Designing a minibinder for a bacterial YdhG-like domain protein

A surface that mixes aromatic rings, hydroxyl groups and positive charges asks two things of a binder. Its nonpolar parts need covering, and any polar group that loses water in the process needs a new partner. The site on this bacterial YdhG-like domain-containing protein is such a surface, formed by strands and their surrounding loops.

Target sequence: MQYDVKTPDEYLQKIEDDWRRTSLLQLRALILAAAPDVVESIHYKMLGYALDGDFVFHLNAQRNYVSLYAGDAARIDPEGALLKGLSVGKGCVRFSKSKSVTDSRIVEFIERAVVLKRQGIDFSC

The starting binder has 64 residues in two helices: SERIRELTWAVEDYTQMVNVYANLYREARRKGAPEAEVRKLRRKVELWTRWLREARRELREELQ

Predicted complex (target, then binder):
Amino acid sequence: MQYDVKTPDEYLQKIEDDWRRTSLLQLRALILAAAPDVVESIHYKMLGYALDGDFVFHLNAQRNYVSLYAGDAARIDPEGALLKGLSVGKGCVRFSKSKSVTDSRIVEFIERAVVLKRQGIDFSC
Amino acid sequence: SERIRELTWAVEDYTQMVNVYANLYREARRKGAPEAEVRKLRRKVELWTRWLREARRELREELQ
Repeated sequence: MQYDVKTPDEYLQKIEDDWRRTSLLQLRALILAAAPDVVESIHYKMLGYALDGDFVFHLNAQRNYVSLYAGDAARIDPEGALLKGLSVGKGCVRFSKSKSVTDSRIVEFIERAVVLKRQGIDFSC
Repeated sequence: SERIRELTWAVEDYTQMVNVYANLYREARRKGAPEAEVRKLRRKVELWTRWLREARRELREELQ
């Protein structure tokens, strides 16, 4: 879904107070913890997270899932272990109602992406 | 089915990313951004468009 908002606070207020908001806030908290210097903004109707002027992550709530866009998962998690059991597409990881952010290893995936970005490794899609 | 659901979600996500990069590409051109940046954005539009077309084709095949 596309949310017509100007600021991250507006985005968070616009999302229905249900499991999607919960999952999105959990992912957001993991990003902010992994990269305290990250710049959060609205980037083409999604939450965007930039390091050194480059967007590393995007978050967006769809009707039936929340998407984390982080780029090429094979560059970040070559063994595929961190995303096991999740819905994984090209450049995106999806959390449906039945997929717990806190019971997954997505925190390790996010932390590794931040490490790689700071090393100058390009995993963007 | 689970495969139809996954393909439907793929179409939704890839449509979003095509829109993101198409917007960035148009903005970069309007601002006269460096050619290297414009080419990089154009390649991203092409990549996500290719993935979107593939997901749509696979979804159509599953619905037959």

All structures here are computed, as is every verdict on whether a change strengthens, weakens or preserves binding; nothing is measured. Each step alters the parent, meaning the best design so far. Residues belong to the binder unless they are identified as the target's.

We begin with V11I, and predicted affinity is essentially unaltered. Position 11 lies in the first helix, where neither valine nor the slightly larger isoleucine keeps up any contact with the target. The starting design remains the parent.

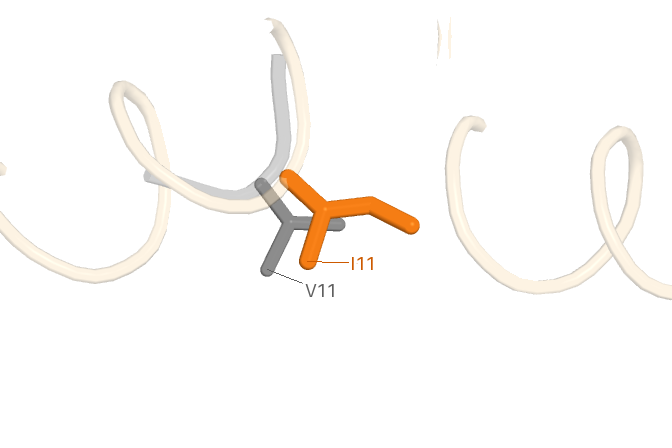
V11I, with no target residue near enough to draw; close-ups show the old side chain in gray, the new one in orange and target residues in blue. The close-ups each come from a single predicted structure, whose polar contacts are dashed; the text counts only contacts that most of the models share.

Next the binder is changed by L47K, with no net effect on modelled binding. Leucine on the second helix only grazes target C125, and lysine does the same. So marginal a position seems able to take either a hydrocarbon or a charge. Leucine stays.

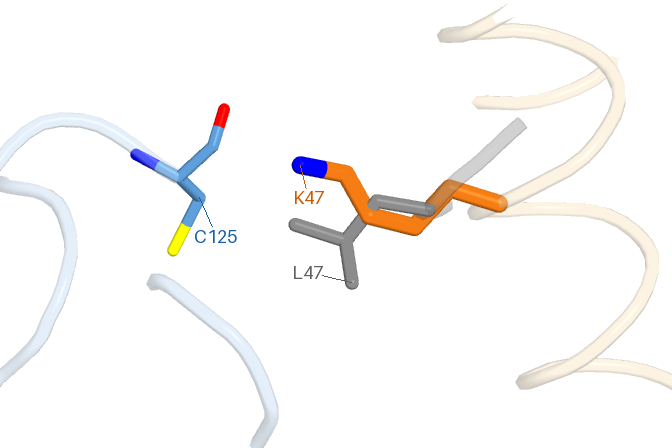
L47K beside target C125.

If A10N is made, the parent is predicted to be outperformed. Alanine on the first helix hardly reaches target R94, whereas asparagine forms a hydrogen bond with it. Arginine is rich in hydrogen-bond donors and an amide oxygen is a good acceptor, which plausibly accounts for the gain. A10N is carried forward.

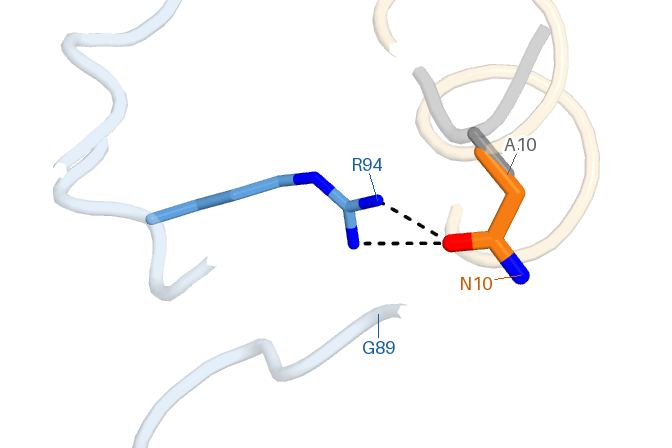
A10N with target G89 and R94.

For V11I, now tried alongside N10, predicted affinity improves. Neither side chain has a lasting contact with the target, and the only difference elsewhere is that D13 loses a hydrogen bond to target Y65. The contacts explain neither the gain nor why the same change was neutral before. The parent now carries A10N/V11I.

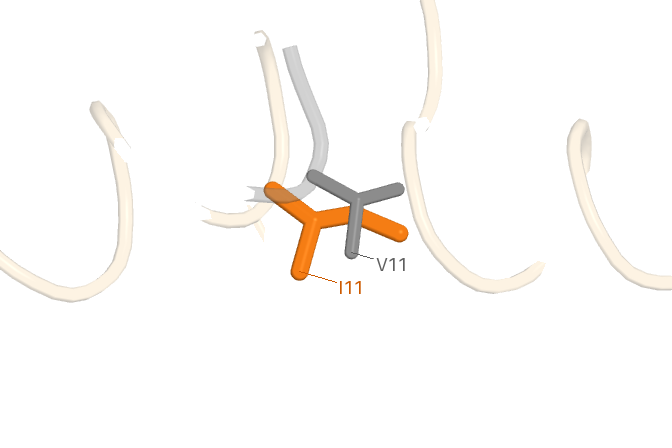
V11I, again with no target residue within drawing range.

The next change is Y14F, and what follows is a large loss of predicted binding. Tyrosine on the first helix lies against target K90 and hydrogen-bonds to its backbone. Phenylalanine keeps the ring contact but has no hydroxyl to make that bond. Neighbouring D13 also rearranges, giving up its hydrogen bond to target S67 and its close fit against target Y69 and C92, while bonding to target Q62 and Y65. The hydroxyl may therefore help hold this whole stretch in position. Tyrosine is retained.

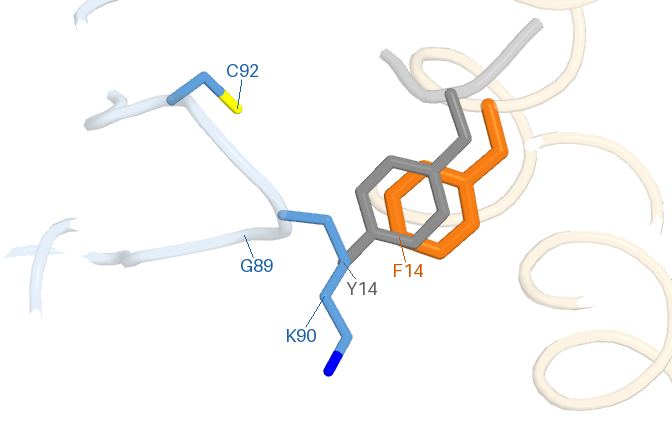
Y14F with target G89, K90 and C92.

With W48P in place, the parent is expected to be the better binder. Tryptophan on the second helix covers target K90, G91 and C125 and hydrogen-bonds to the backbone of the last. Proline holds on to none of these, and K44 loses its own bond to the backbone of target C125. Lacking a backbone NH, proline may also distort the helix, so this step cannot separate the loss of the ring from damage to the fold. The change is dropped.

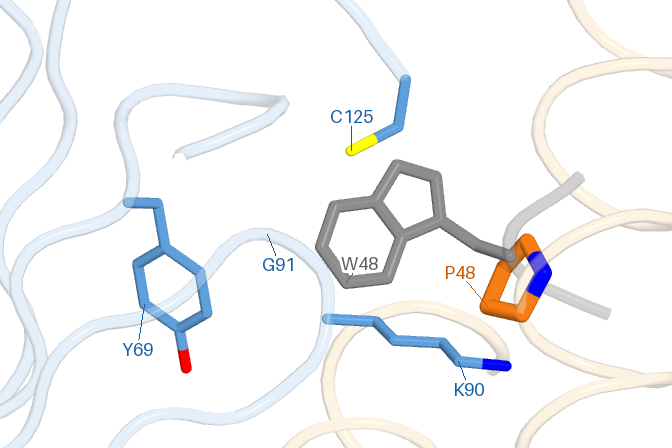
W48P with target Y69, K90, G91 and C125.

For E12Q, computed affinity is about the same. Glutamate on the first helix rests against target Y65 and hydrogen-bonds to it. Glutamine loses the packing but keeps the bond, which suggests that a negative charge is not needed here. The parent keeps E12.

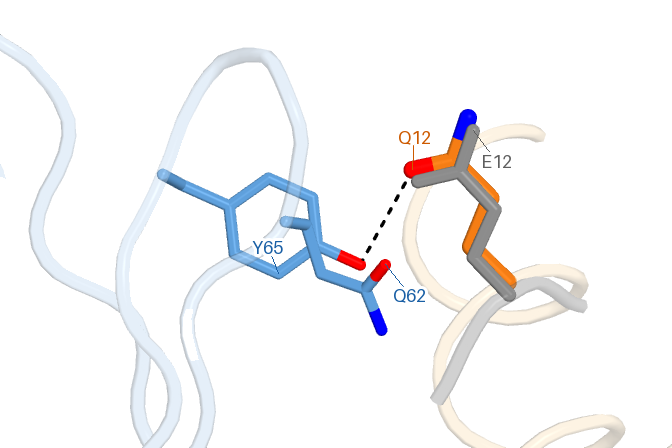
E12Q with target Q62 and Y65.

The binder is then changed by M17V, and predicted binding is impaired. Methionine reaches from the first helix to target M46 and Y69, while the shorter valine touches only target Y69. Q16 also loses contact with target M46, N23 with target Y44, and W48 with target G91. New hydrogen bonds to target Q62 and Y65 apparently do not compensate. A long, flexible side chain probably fills this space better than a short, branched one, and M17 stays.

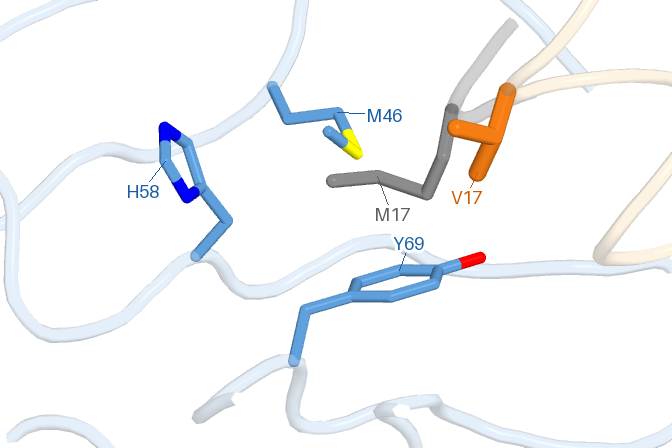
M17V with target M46, H58 and Y69.

If N10D is made, the variant is predicted to match the parent. Asparagine's hydrogen bond to target R94 becomes a salt bridge from aspartate. A charged group costs more to remove from water, which may cancel the added attraction. Either residue offers the arginine an oxygen at a similar reach, and N10 is kept.

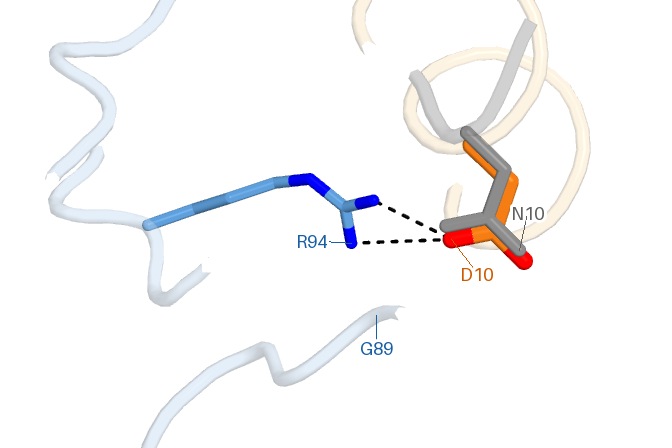
N10D with target G89 and R94.

For D13R, predicted affinity is severely compromised. In the parent, this first-helix aspartate nestles among target Y65, Y69 and C92, hydrogen-bonds to target S67 and Y69, and forms a salt bridge with target R94. The arginine variant cannot be placed reliably on the target, so its contacts are unknown. A long cation beside target R94 would probably bring both crowding and repulsion. The parent stands.

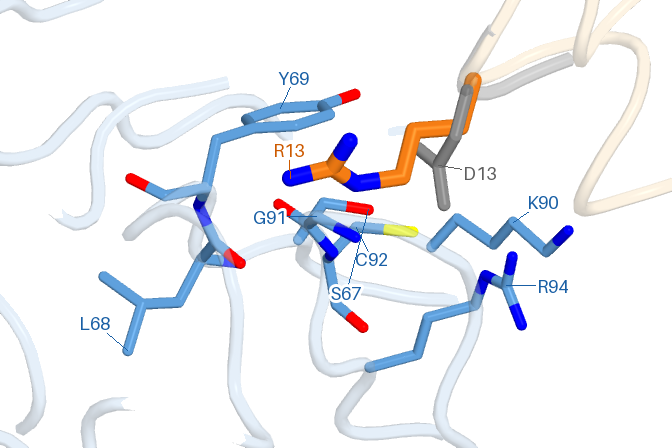
D13R laid onto the parent's pose, with target S67, Y69, C92 and R94 among the residues drawn.

The same position is changed by D13V, and modelled binding falls sharply. Again no trustworthy arrangement of the complex emerges. Valine is close to aspartate in size but can supply neither its hydrogen bonds nor its salt bridge, so compactness alone appears insufficient. D13 is retained.

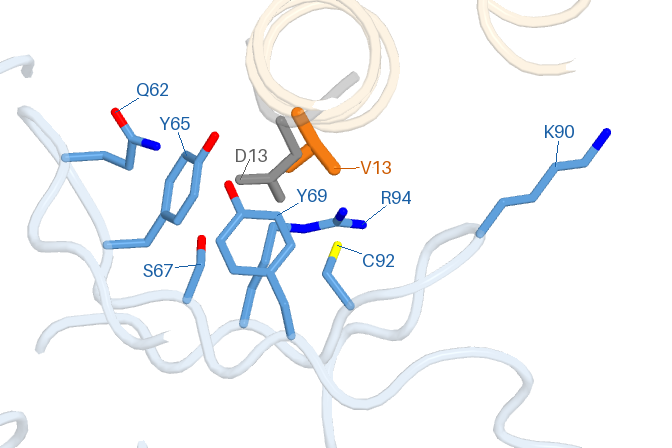
D13V amid target residues including Y65, S67, Y69 and R94.

If W51H goes ahead, the parent is predicted to remain the stronger binder. Tryptophan on the second helix spans target K90 and C125, whereas histidine reaches only the lysine. Nearby, K44 no longer lies against target C125, nor W48 against target G91. The smaller, more polar ring seems to cover these loops less well, and the change is discarded.

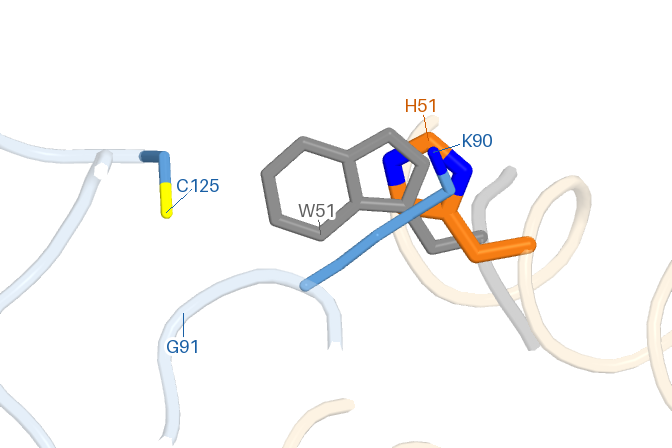
W51H with target K90, G91 and C125.

For V20F, predicted affinity is improved. Valine on the first helix touches target Y44 and M46. Phenylalanine keeps those contacts and extends to target H43, F55 and H58. In addition, E12 gains a backbone hydrogen bond to target Q62, and Q16 meets target N60. The likely explanation is that the ring fills an aromatic recess that valine leaves partly empty. The parent becomes A10N/V11I/V20F.

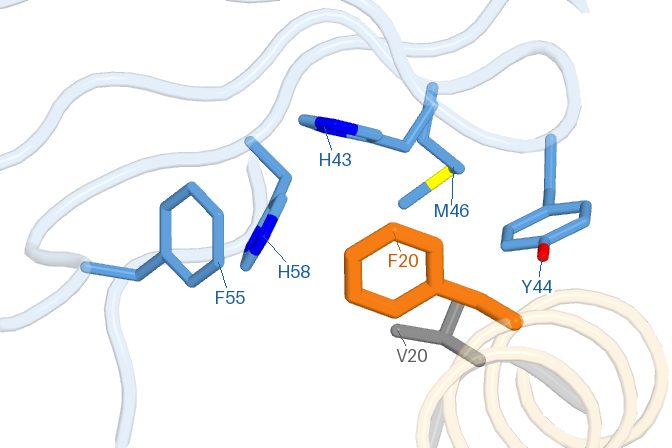
V20F with target H43, Y44, M46, F55 and H58.

The binder is next changed by K44F, with no net effect on computed binding. Lysine on the second helix leans on target C125 and hydrogen-bonds to its backbone. Phenylalanine gives up that bond and lies against target S124 and C125. Among other shifts, Y21 gains contact with target C125 while K40 loses a salt bridge to target D54. Added packing seems to balance the lost polar interactions, and K44 stays.

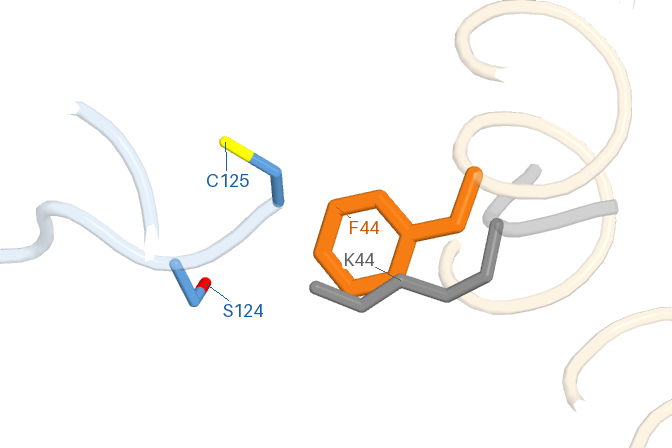
K44F with target S124 and C125.

With D13W in place, the parent is expected to be by far the better binder. Tryptophan still touches target Y69 and C92 and finds a hydrogen bond to the backbone of target K90, but aspartate's bonds to target S67, Y69 and R94 are gone. The binder shifts on the target, and W9 loses its backbone hydrogen bond to target Y65 and its contact with target S87. Bulk appears to be a poor substitute for this polar network, so the parent stands.

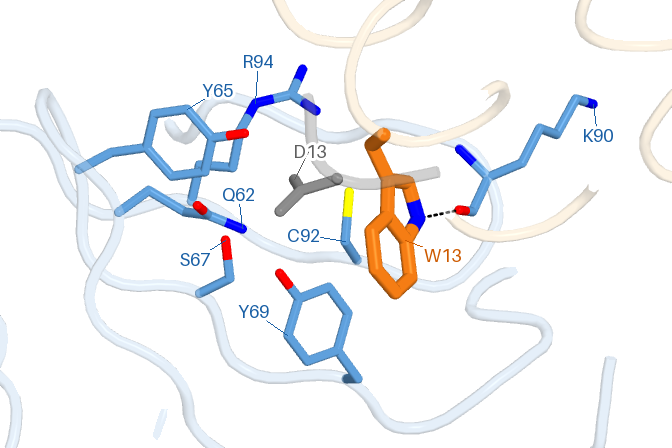
D13W amid target residues including S67, Y69, K90, C92 and R94.

For F20Y, predicted affinity hardly moves. Tyrosine keeps the ring's contacts with target H43, Y44, M46 and H58 and adds a hydrogen bond to the last, but loses target F55. The exchange looks roughly even, suggesting that the ring matters more than the hydroxyl. F20 is kept.

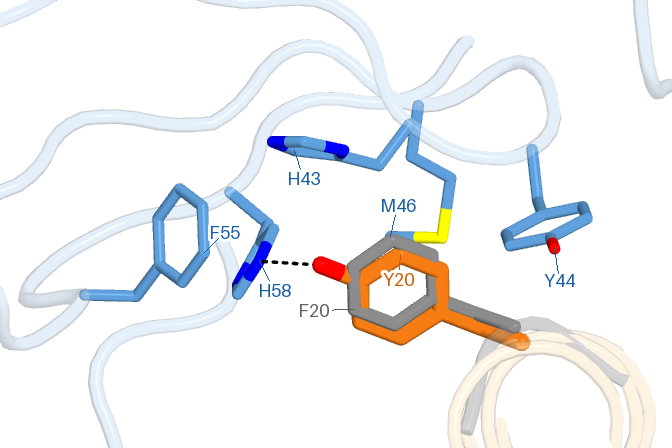
F20Y with target H43, Y44, M46, F55 and H58.

The binder is changed by N23Y, and modelled binding stays level. Both side chains sit against target Y44 from the first helix. N19 gains contact with that tyrosine, while L24 loses contact and E27 loses a hydrogen bond to it. The larger residue seems merely to redistribute interactions, and N23 remains.

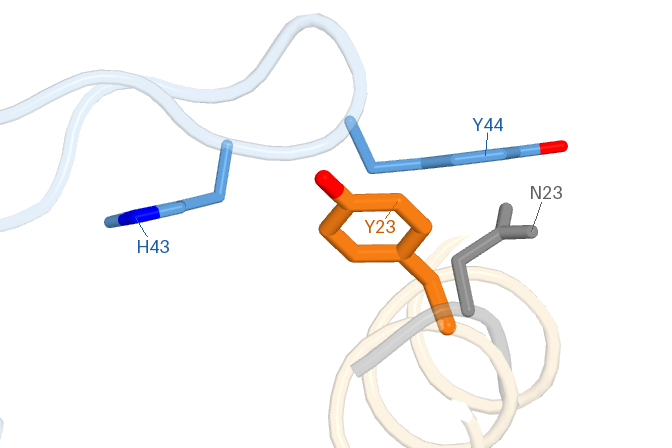
N23Y with target H43 and Y44.

If D13E is made, the variant is predicted to fall far behind the parent. Glutamate retains the hydrogen bonds to target S67 and Y69 and the salt bridge with target R94, so its own contacts do not explain the loss. Elsewhere, W9 and E12 lose backbone hydrogen bonds to target Y65 and Q62 respectively, and Q16 leaves target M46, although Q16 and W48 gain other contacts. One reading is that the extra methylene can be accommodated only by seating the helix less well. Aspartate stays.

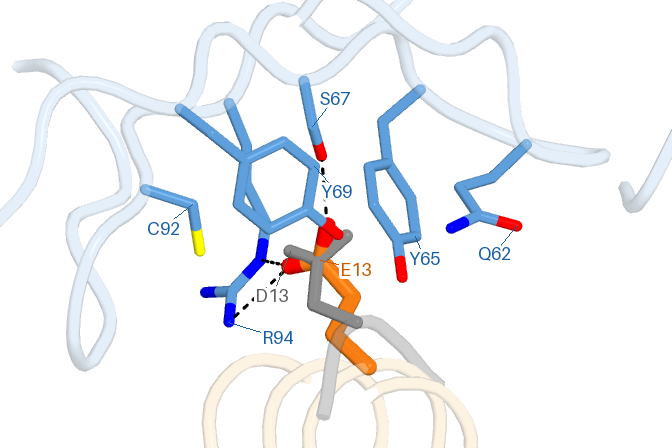
D13E with target Q62, Y65, S67, Y69, C92 and R94.

The best design overall carries A10N/V11I/V20F. It is predicted to bind far better than the starting design, and its interface is modelled with confidence.

Final sequence: SERIRELTWNIEDYTQMVNFYANLYREARRKGAPEAEVRKLRRKVELWTRWLREARRELREELQ

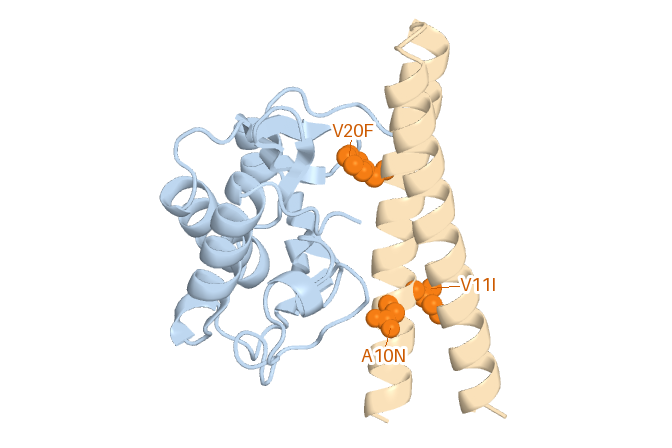
The final complex, with the target in pale blue, the binder in pale orange and the side chains changed by A10N/V11I/V20F as orange spheres.

The predictions favor a precisely fitted polar centre with large, mostly nonpolar side chains around it. Position 13 wants aspartate, facing target S67, Y69 and R94, and both its charge and its length appear to matter. Beside it, position 14 wants tyrosine, with a hydroxyl for the backbone of target K90, and position 10 does well with asparagine or aspartate for target R94. Farther along the first helix, methionine is preferred to valine at 17, and phenylalanine or tyrosine at 20 suits the patch around target H43, Y44, M46 and H58. On the second helix, tryptophans at 48 and 51 cover the loops bearing target K90 and C125. W9 also lies in the interface, though it is never varied, and isoleucine at 11 is favored alongside N10 for no evident structural reason.

Positions 12, 23, 44 and 47 tolerate the substitutions tried without predicted gain. The changes to avoid, by these predictions, are replacing D13 even with glutamate, removing the hydroxyl of Y14, shortening M17, putting proline at 48 and shrinking the ring at 51.